User: How does a binder grip a surface that mixes acidic side chains with exposed backbone and hydrophobic patches? My target is a CPXCG motif-containing cysteine-rich protein from Persicobacter.

Target sequence: MKSVSRPTTKKGGSAQHFPHTPSSPLMLEQWFICPYCLAEISVLVDPSVEAQRYIEDCEVCCRPIEISVSIHEGEVEHFNAEPSQSDWD

Starting minibinder: GPVDMRVRVTPAGNLIARVRAGGHRARYAMPAFPPLPEPVQVRFRFAPDGTLLKASRPLDDRVRRVLAYARELHRRFRAALQ

The two are predicted to dock like this:
Amino acid sequence: MKSVSRPTTKKGGSAQHFPHTPSSPLMLEQWFICPYCLAEISVLVDPSVEAQRYIEDCEVCCRPIEISVSIHEGEVEHFNAEPSQSDWD
Amino acid sequence: GPVDMRVRVTPAGNLIARVRAGGHRARYAMPAFPPLPEPVQVRFRFAPDGTLLKASRPLDDRVRRVLAYARELHRRFRAALQ
């Protein structure tokens, strides 16, 4: 398999040098600050869905973040990230 | 050790997954389904050999289809660690 998705860093400094392999259709990368560990991280957002709410784990501290996104004309219009109360553990 | 995975499928049918084991992490995104009436989100925990140890939701038909993708991603994730 030639396309392998691995952890990547989008922050400056290249602190984690994992291969970056795009293996998805058009997705937007939304950067924000983790509400727990304050690292700058990103989530992938499907620009074809006008309103989205879901849980995403922080790529650094692995804690669950509740994401709310609105899309207008294929771009992120509103974005919110909060600590999640939903976790199976 | 065990592999934890959080998978979501958007109403447009795109699958996004975050996978971790120990200090290793990966993010996957792919088209997976035709448009869905509702988004799907589920967590899975796999043993190193691929055995499903836990799922955050009952394994109804929709979750089982997501699980099929999750099993392949587990296999790819494990291969990439070696």

Model: It has to balance charge pairing, hydrogen bonding and packing. The starting design, our first reference, presents an arginine-rich sheet. Every structure and binding outcome here is a prediction, with no measured affinity behind it.

User: Binder Asn14 hydrogen-bonds to target Asp46, while binder Ala26 has no steady contact. Would ordering Asn14Asp + Ala26Leu give me a better binder?

Model: No, a far worse one is predicted, with no reliable docked arrangement. Aspartate may repel target Asp46, but the leucine could also contribute.

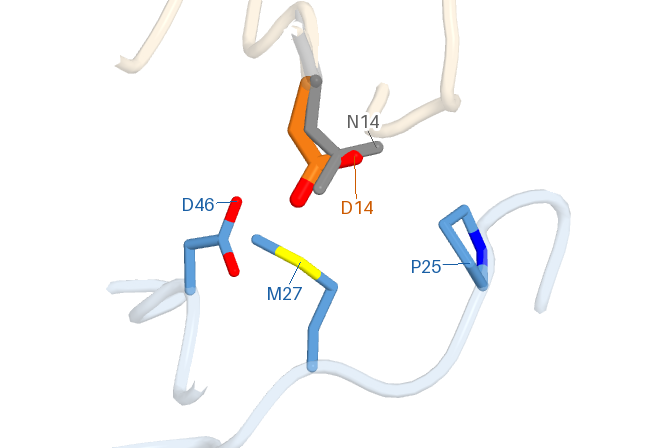
Asn14Asp is overlaid on the earlier pose near target Pro25, Met27 and Asp46, with the old side chain gray, the new one orange and target residues blue. Dashes in these pictures mark polar contacts in a single prediction; some don't hold up in repeat predictions, and the text doesn't count them.

User: Ala29, on the binder's third strand, grazes target Leu44. Does Ala29Pro bind better?

Model: No, worse in the prediction. Binder Pro29 and Ile16 both pack against Leu44, so the contacts don't explain it. Proline lacks a backbone NH and may strain the strand.

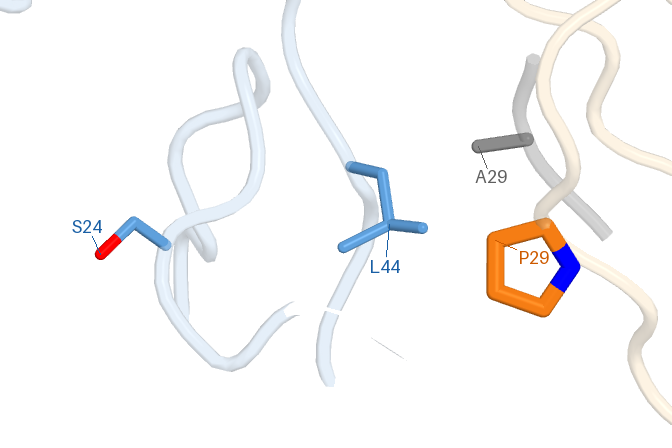
Ala29Pro is shown with target Ser24 and Leu44.

User: Lys54, on the binder's fifth strand, rests against target Trp88. Does Lys54Glu lose affinity?

Model: Yes, predicted affinity falls. The pose shifts, the glutamate finds no steady partner, and binder Arg45 loses its salt bridge to target Asp89. Negative charge probably suits this acidic tail poorly.

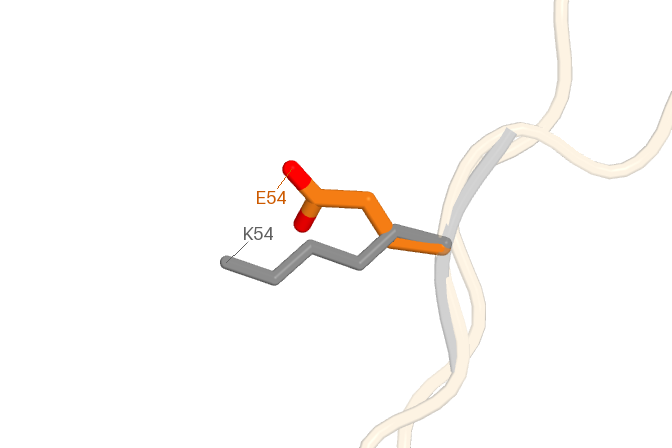
Lys54Glu is shown with the old binder overlaid on the new pose and no target residue close enough to draw.

User: The binder's loop residue Pro11 packs against target Val49, and its helix residue His74 has no steady contact. Is Pro11Glu + His74Phe worth ordering?

Model: Yes, this candidate is predicted to bind better and becomes the reference. Glu11 only brushes target Val49 and Ala51, and Phe74 makes no steady contact. Binder Asn14 and Ala29 gain packing on target Pro25 and Met27, while binder Arg8 loses its salt bridge to target Glu56. The contacts offer no clear cause, and neither mutation can take sole credit.

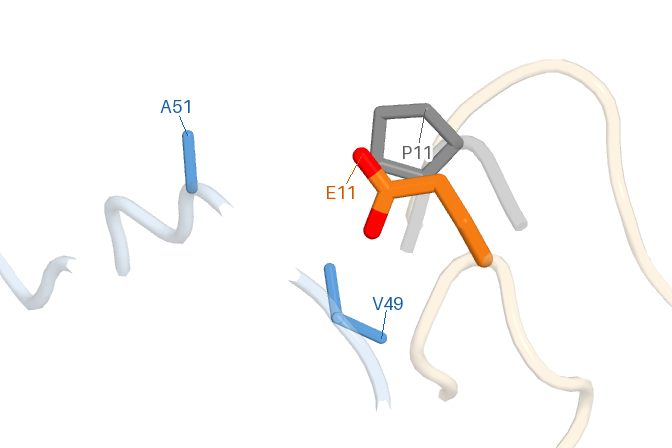
Pro11Glu is shown with target Val49 and Ala51.

User: Binder Arg6 pairs with target Asp57 and Asp87. Binder Arg27 pairs with target Glu29, hydrogen-bonds to Ser42 and packs on Leu44. Does Arg6Glu + Arg27Asn improve binding?

Model: No, modelled binding is worse. In a shifted pose, Glu6 reaches the backbone of target Asp57 but sits near its negative charge, and Asn27 keeps only the Leu44 packing. The lost salt bridges probably matter.

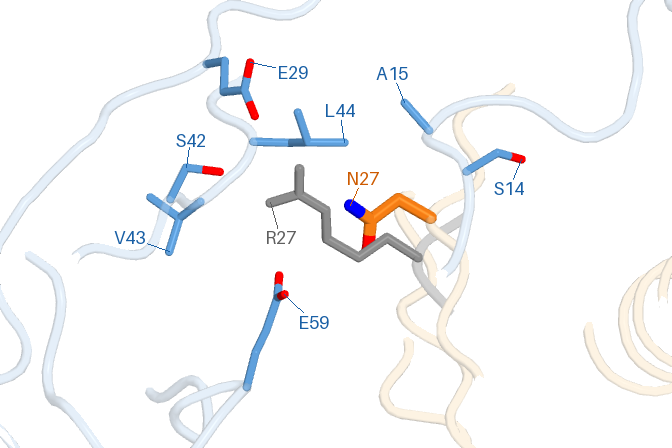
Arg27Asn is shown with target Glu29, Ser42, Leu44 and Glu59.

User: Binder loop residue Ala12 skims target Asp46, Ser48 and Val49. Does Ala12Asn + Arg27Phe, which also replaces that partner of Glu29 and Ser42, cost affinity?

Model: Yes, the predicted loss is large. Asn12 hydrogen-bonds to target Ser48, and Phe27 packs against target Phe18 and Leu44. These gains apparently cannot replace arginine's polar contacts, though either mutation could be harmful.

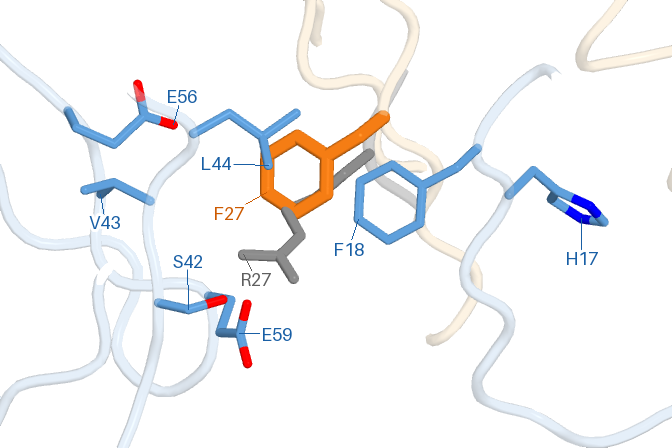
Arg27Phe is shown with target Phe18, Ser42 and Leu44.

User: Ile16, on the binder's second strand, packs against target Met27 and Leu44. Would Ile16Tyr be a better binder to order?

Model: Yes, a better one by prediction, and it becomes the reference. The pose adjusts, with tyrosine lying against target Leu26, Leu44, Val45 and Asp46 and hydrogen-bonding to the Leu26 backbone. A broad ring with a polar tip seems to suit this partly hydrophobic patch.

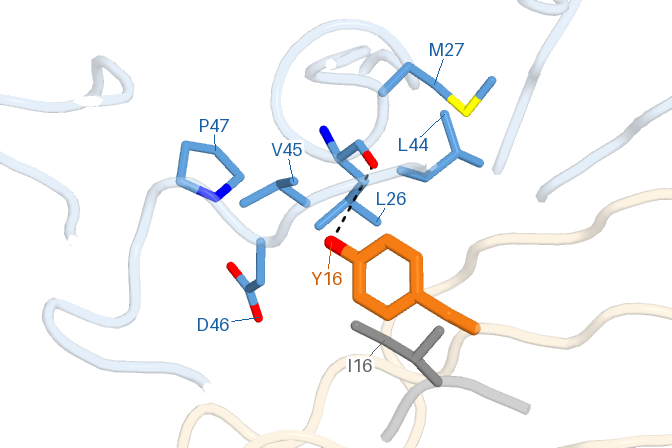
Ile16Tyr is shown with target Leu26, Met27, Leu44, Val45 and Asp46.

User: Binder Arg27 still engages target Glu29 and Ser42. Is binding better with Arg27Met alone?

Model: No, it is predicted to be worse. Methionine holds no steady contact, and binder Arg8 loses its hydrogen bond to target Gln52. This isolates position 27, suggesting that it needs arginine's charge and hydrogen-bond donors, as the asparagine and phenylalanine candidates also imply.

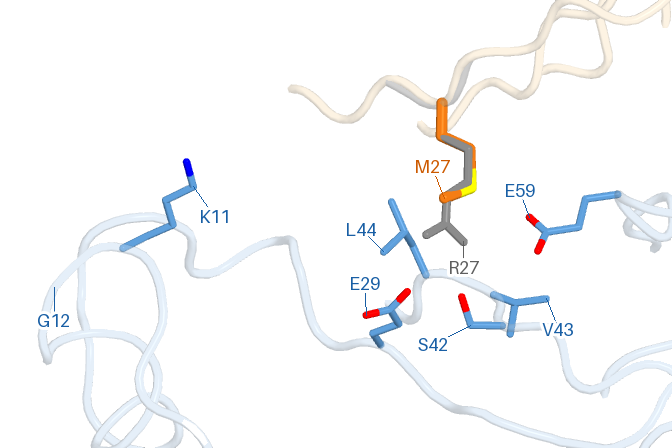
Arg27Met is shown with target Glu29, Ser42 and Leu44.

User: Binder Arg6 pairs with target Asp57, and binder Gln41 hydrogen-bonds to the target's Ile55 backbone. Both pack on Ile55. Does Arg6Glu + Gln41Met lose affinity?

Model: Yes, heavily in the prediction, and no dependable pose emerges. Charge reversal beside Asp57 and removal of the glutamine amide may together undermine this edge of the interface.

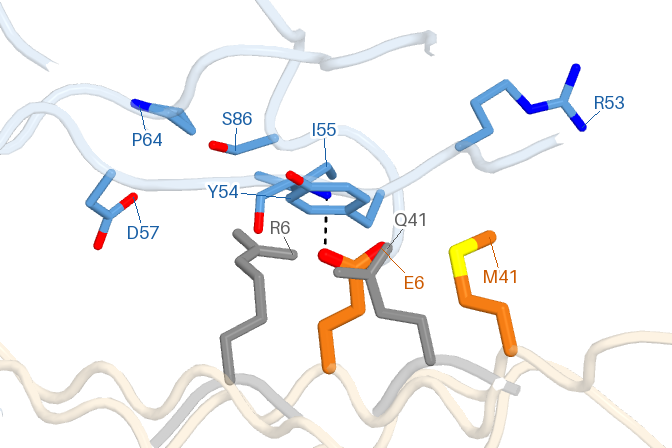
Arg6Glu + Gln41Met is shown with target Tyr54, Ile55 and Asp57.

User: Binder Arg25 hydrogen-bonds to the target's Glu59 backbone, while binder Arg43 pairs with target Asp87 and packs on Trp88. Should I order Arg25Ala + Arg43Glu for tighter binding?

Model: No, expect a worse binder. Ala25 loses steady contact, and Glu43 keeps the Trp88 packing without the salt bridge. Removing two positive charges facing an acidic surface is a plausible cause.

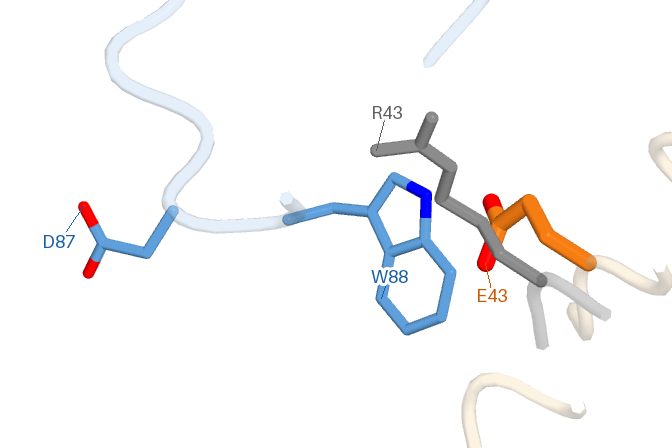
Arg43Glu is shown with target Asp87 and Trp88.

User: Binder Arg6 contacts target Ile55 and Asp57, and binder Asn14 packs on target Leu26 and hydrogen-bonds to Asp46. Does Arg6Ala + Asn14Thr bind better?

Model: No, far worse as modelled. The pose shifts, Ala6 has no steady partner, and Thr14 only grazes target Met27 and Asp46. Both replacements may be too short to preserve the polar contacts.

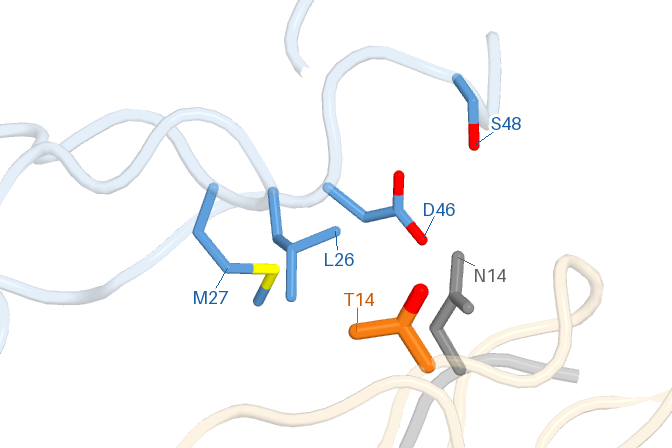
Asn14Thr is shown with target Leu26, Met27 and Asp46.

User: On the binder's fourth strand, Arg43 contacts target Asp87 and Trp88, and Phe44 brushes Trp88. Is affinity lost with Arg43Trp + Phe44Tyr?

Model: Yes, computed affinity drops. Trp43 packs on target Trp88 and hydrogen-bonds to its backbone, but Tyr44 has no steady contact and binder Lys54 loses its Trp88 packing. As with glutamate at 43, the missing Asp87 salt bridge may contribute.

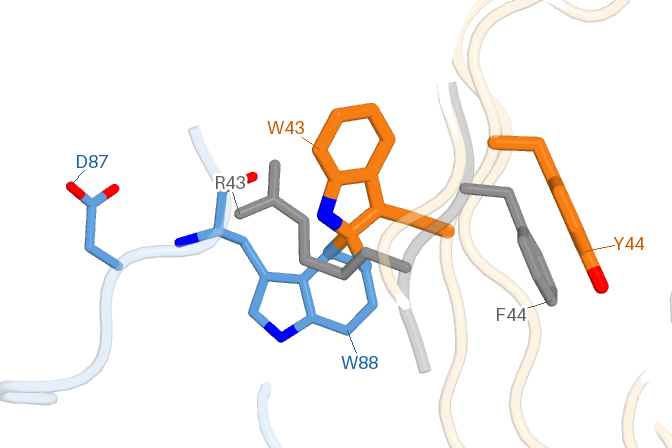
Arg43Trp + Phe44Tyr is shown with target Asp87 and Trp88.

User: Binder Arg18 pairs with target Glu56 and Glu59 and hydrogen-bonds to the Ser42 backbone. Binder loop residue Ser56 touches target Trp88. Would ordering Arg18Ser + Ser56Glu get me a better binder?

Model: Yes, the prediction improves, making this the reference. Ser18 hydrogen-bonds to target Glu56, while the binder's new Glu56 only skims Trp88. As the pose shifts, binder Arg6 gains packing on target Asp57 and binder Lys54 hydrogen-bonds to the Trp88 backbone. A smaller residue at 18 may let the sheet settle better despite the lost salt bridges, but neither mutation is tested alone.

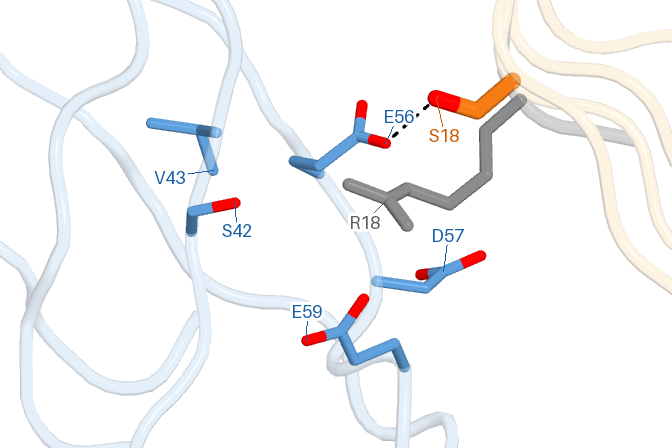
Arg18Ser is shown with target Ser42, Glu56 and Glu59.

User: Binder Asn14 still packs on target Leu26 and hydrogen-bonds to Asp46. Does Asn14Leu improve binding?

Model: No, predicted binding is far worse. Leucine packs against target Leu26, Met27 and Asp46 but cannot make the hydrogen bond. The pose moves, and binder Tyr16 loses its bond to the Leu26 backbone. Asparagine's neutral amide probably fixes this region in place, which also fits the aspartate and threonine candidates.

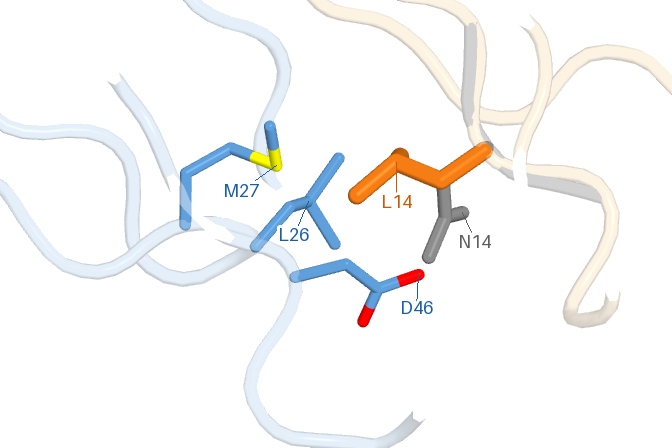
Asn14Leu is shown near target Leu26, Met27 and Asp46, with the old binder overlaid on the new pose.

User: Binder Arg8 hydrogen-bonds to target Gln52 and the Leu44 backbone and packs on Tyr54. Binder Arg25 bonds to the target's Glu59 backbone. Does Arg8Ala + Arg25Phe lose affinity?

Model: Yes, a large loss is predicted. Ala8 has no steady contact, Phe25 merely packs on Glu59, and the pose shifts. Neither side chain can donate hydrogen bonds, which likely loosens both sites.

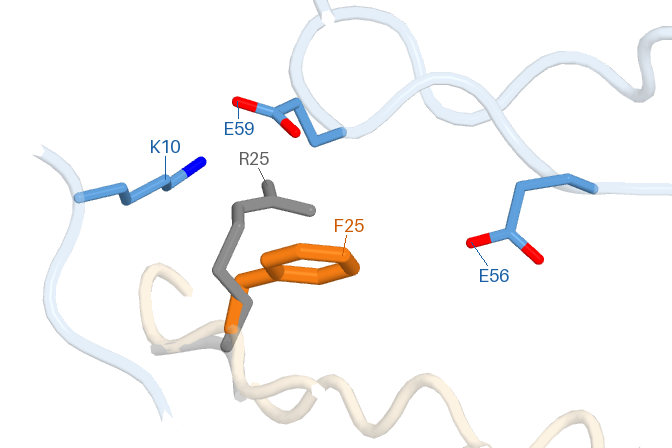
Arg25Phe is shown near target Glu56 and Glu59, with the old binder overlaid on the new pose.

User: Binder Thr10 hydrogen-bonds to target Asp46, and binder Lys54 packs on target Trp88 and bonds to its backbone. Is Thr10Val + Lys54Met a better binder to order?

Model: No, it is expected to be far worse. Val10 packs on target Asp46 and Val49, and Met54 on Trp88, but both hydrogen bonds disappear. Similar shape without the polar groups seems insufficient, although their separate effects are unknown.

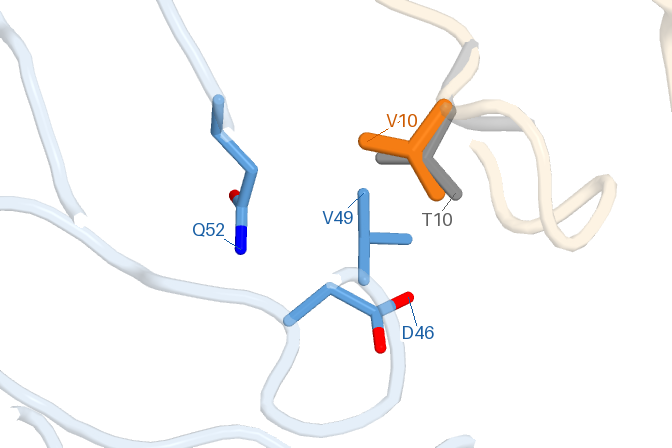
Thr10Val is shown near target Asp46, Val49 and Gln52, with the old binder overlaid on the new pose.

User: Binder Arg6 and Arg20 both pair with target Asp57, and they pack on Ile55 and Cys62 respectively. Does Arg6Gln + Arg20Trp bind better?

Model: No, worse in the model. Gln6 hydrogen-bonds to the target's Ile55 backbone, and Trp20 hardly reaches Cys62. Binder Arg43 picks up Asp57, apparently without making up for the lost salt bridges.

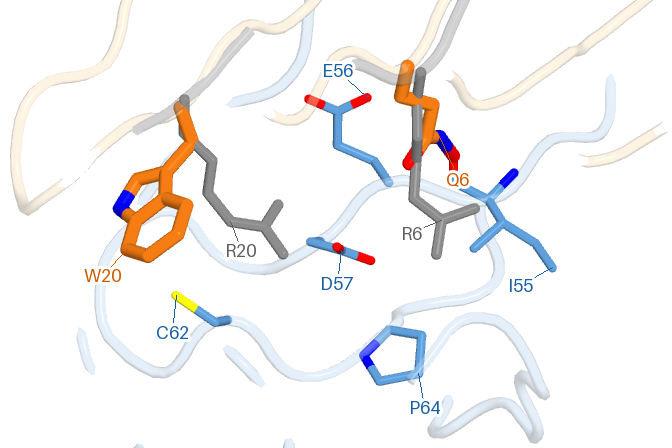
Arg6Gln + Arg20Trp is shown with target Ile55, Asp57 and Cys62.

User: Binder Arg8 contacts target Leu44, Gln52 and Tyr54, and binder Gln41 bonds to the target's Ile55 backbone. Does Arg8Ile + Gln41Asn give up affinity?

Model: Yes, predicted affinity falls sharply. Asn41 preserves the backbone bond, but Ile8 retains only the Tyr54 packing. The pose shifts, and binder Tyr16 and Ser18 lose their hydrogen bonds to target Leu26 and Glu56. As with alanine at 8, losing arginine's donors is a likely cause, though the shorter Asn41 may contribute.

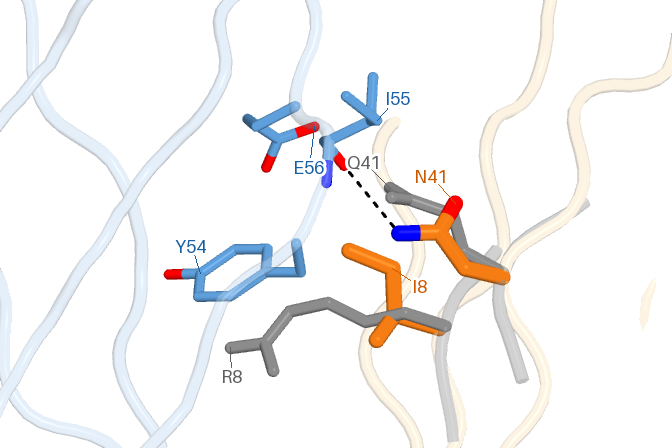
Arg8Ile + Gln41Asn is shown near target Tyr54, Ile55 and Glu56, with the old binder overlaid on the new pose.

User: Which design comes out best, and what does this target want?

Model: The best carries Pro11Glu + Ile16Tyr + Arg18Ser + Ser56Glu + His74Phe. It is predicted to bind far better than the start, with a confidently modelled interface.

Final sequence: GPVDMRVRVTEAGNLYASVRAGGHRARYAMPAFPPLPEPVQVRFRFAPDGTLLKAERPLDDRVRRVLAYARELFRRFRAALQ

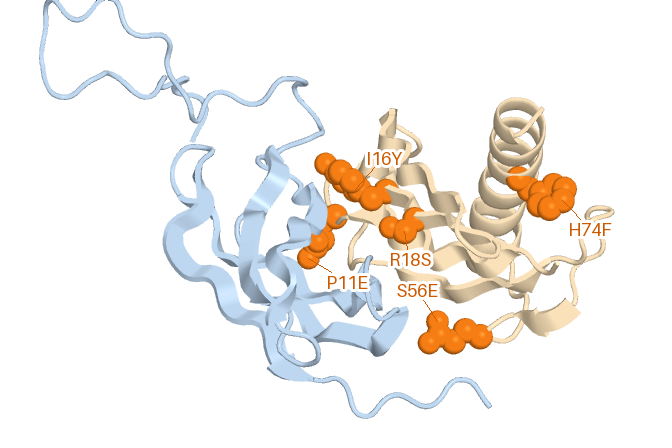
The final complex has the target in pale blue, the binder in pale orange and the side chains that differ from the start as orange spheres.

The predictions favor a sheet of well-placed hydrogen-bond donors and positive charges. Single mutations give the clearest support to binder Asn14 at target Asp46, Tyr16 against the target's Leu26 region, Arg27 at target Glu29 and Ser42, and Lys54 beside target Trp88.

Paired mutations suggest keeping binder Arg8 for target Leu44 and Gln52, Thr10 for Asp46, Arg6 and Arg20 for Asp57, Arg25 and Gln41 for the Glu59 and Ile55 backbones, and Arg43 for Trp88. More positive charge is not always favored, since a small polar serine serves at binder position 18.

The predictions argue against proline at binder position 29, acidic replacements at 6, 14, 43 or 54, and trading the sheet's hydrogen-bond donors for purely hydrophobic packing.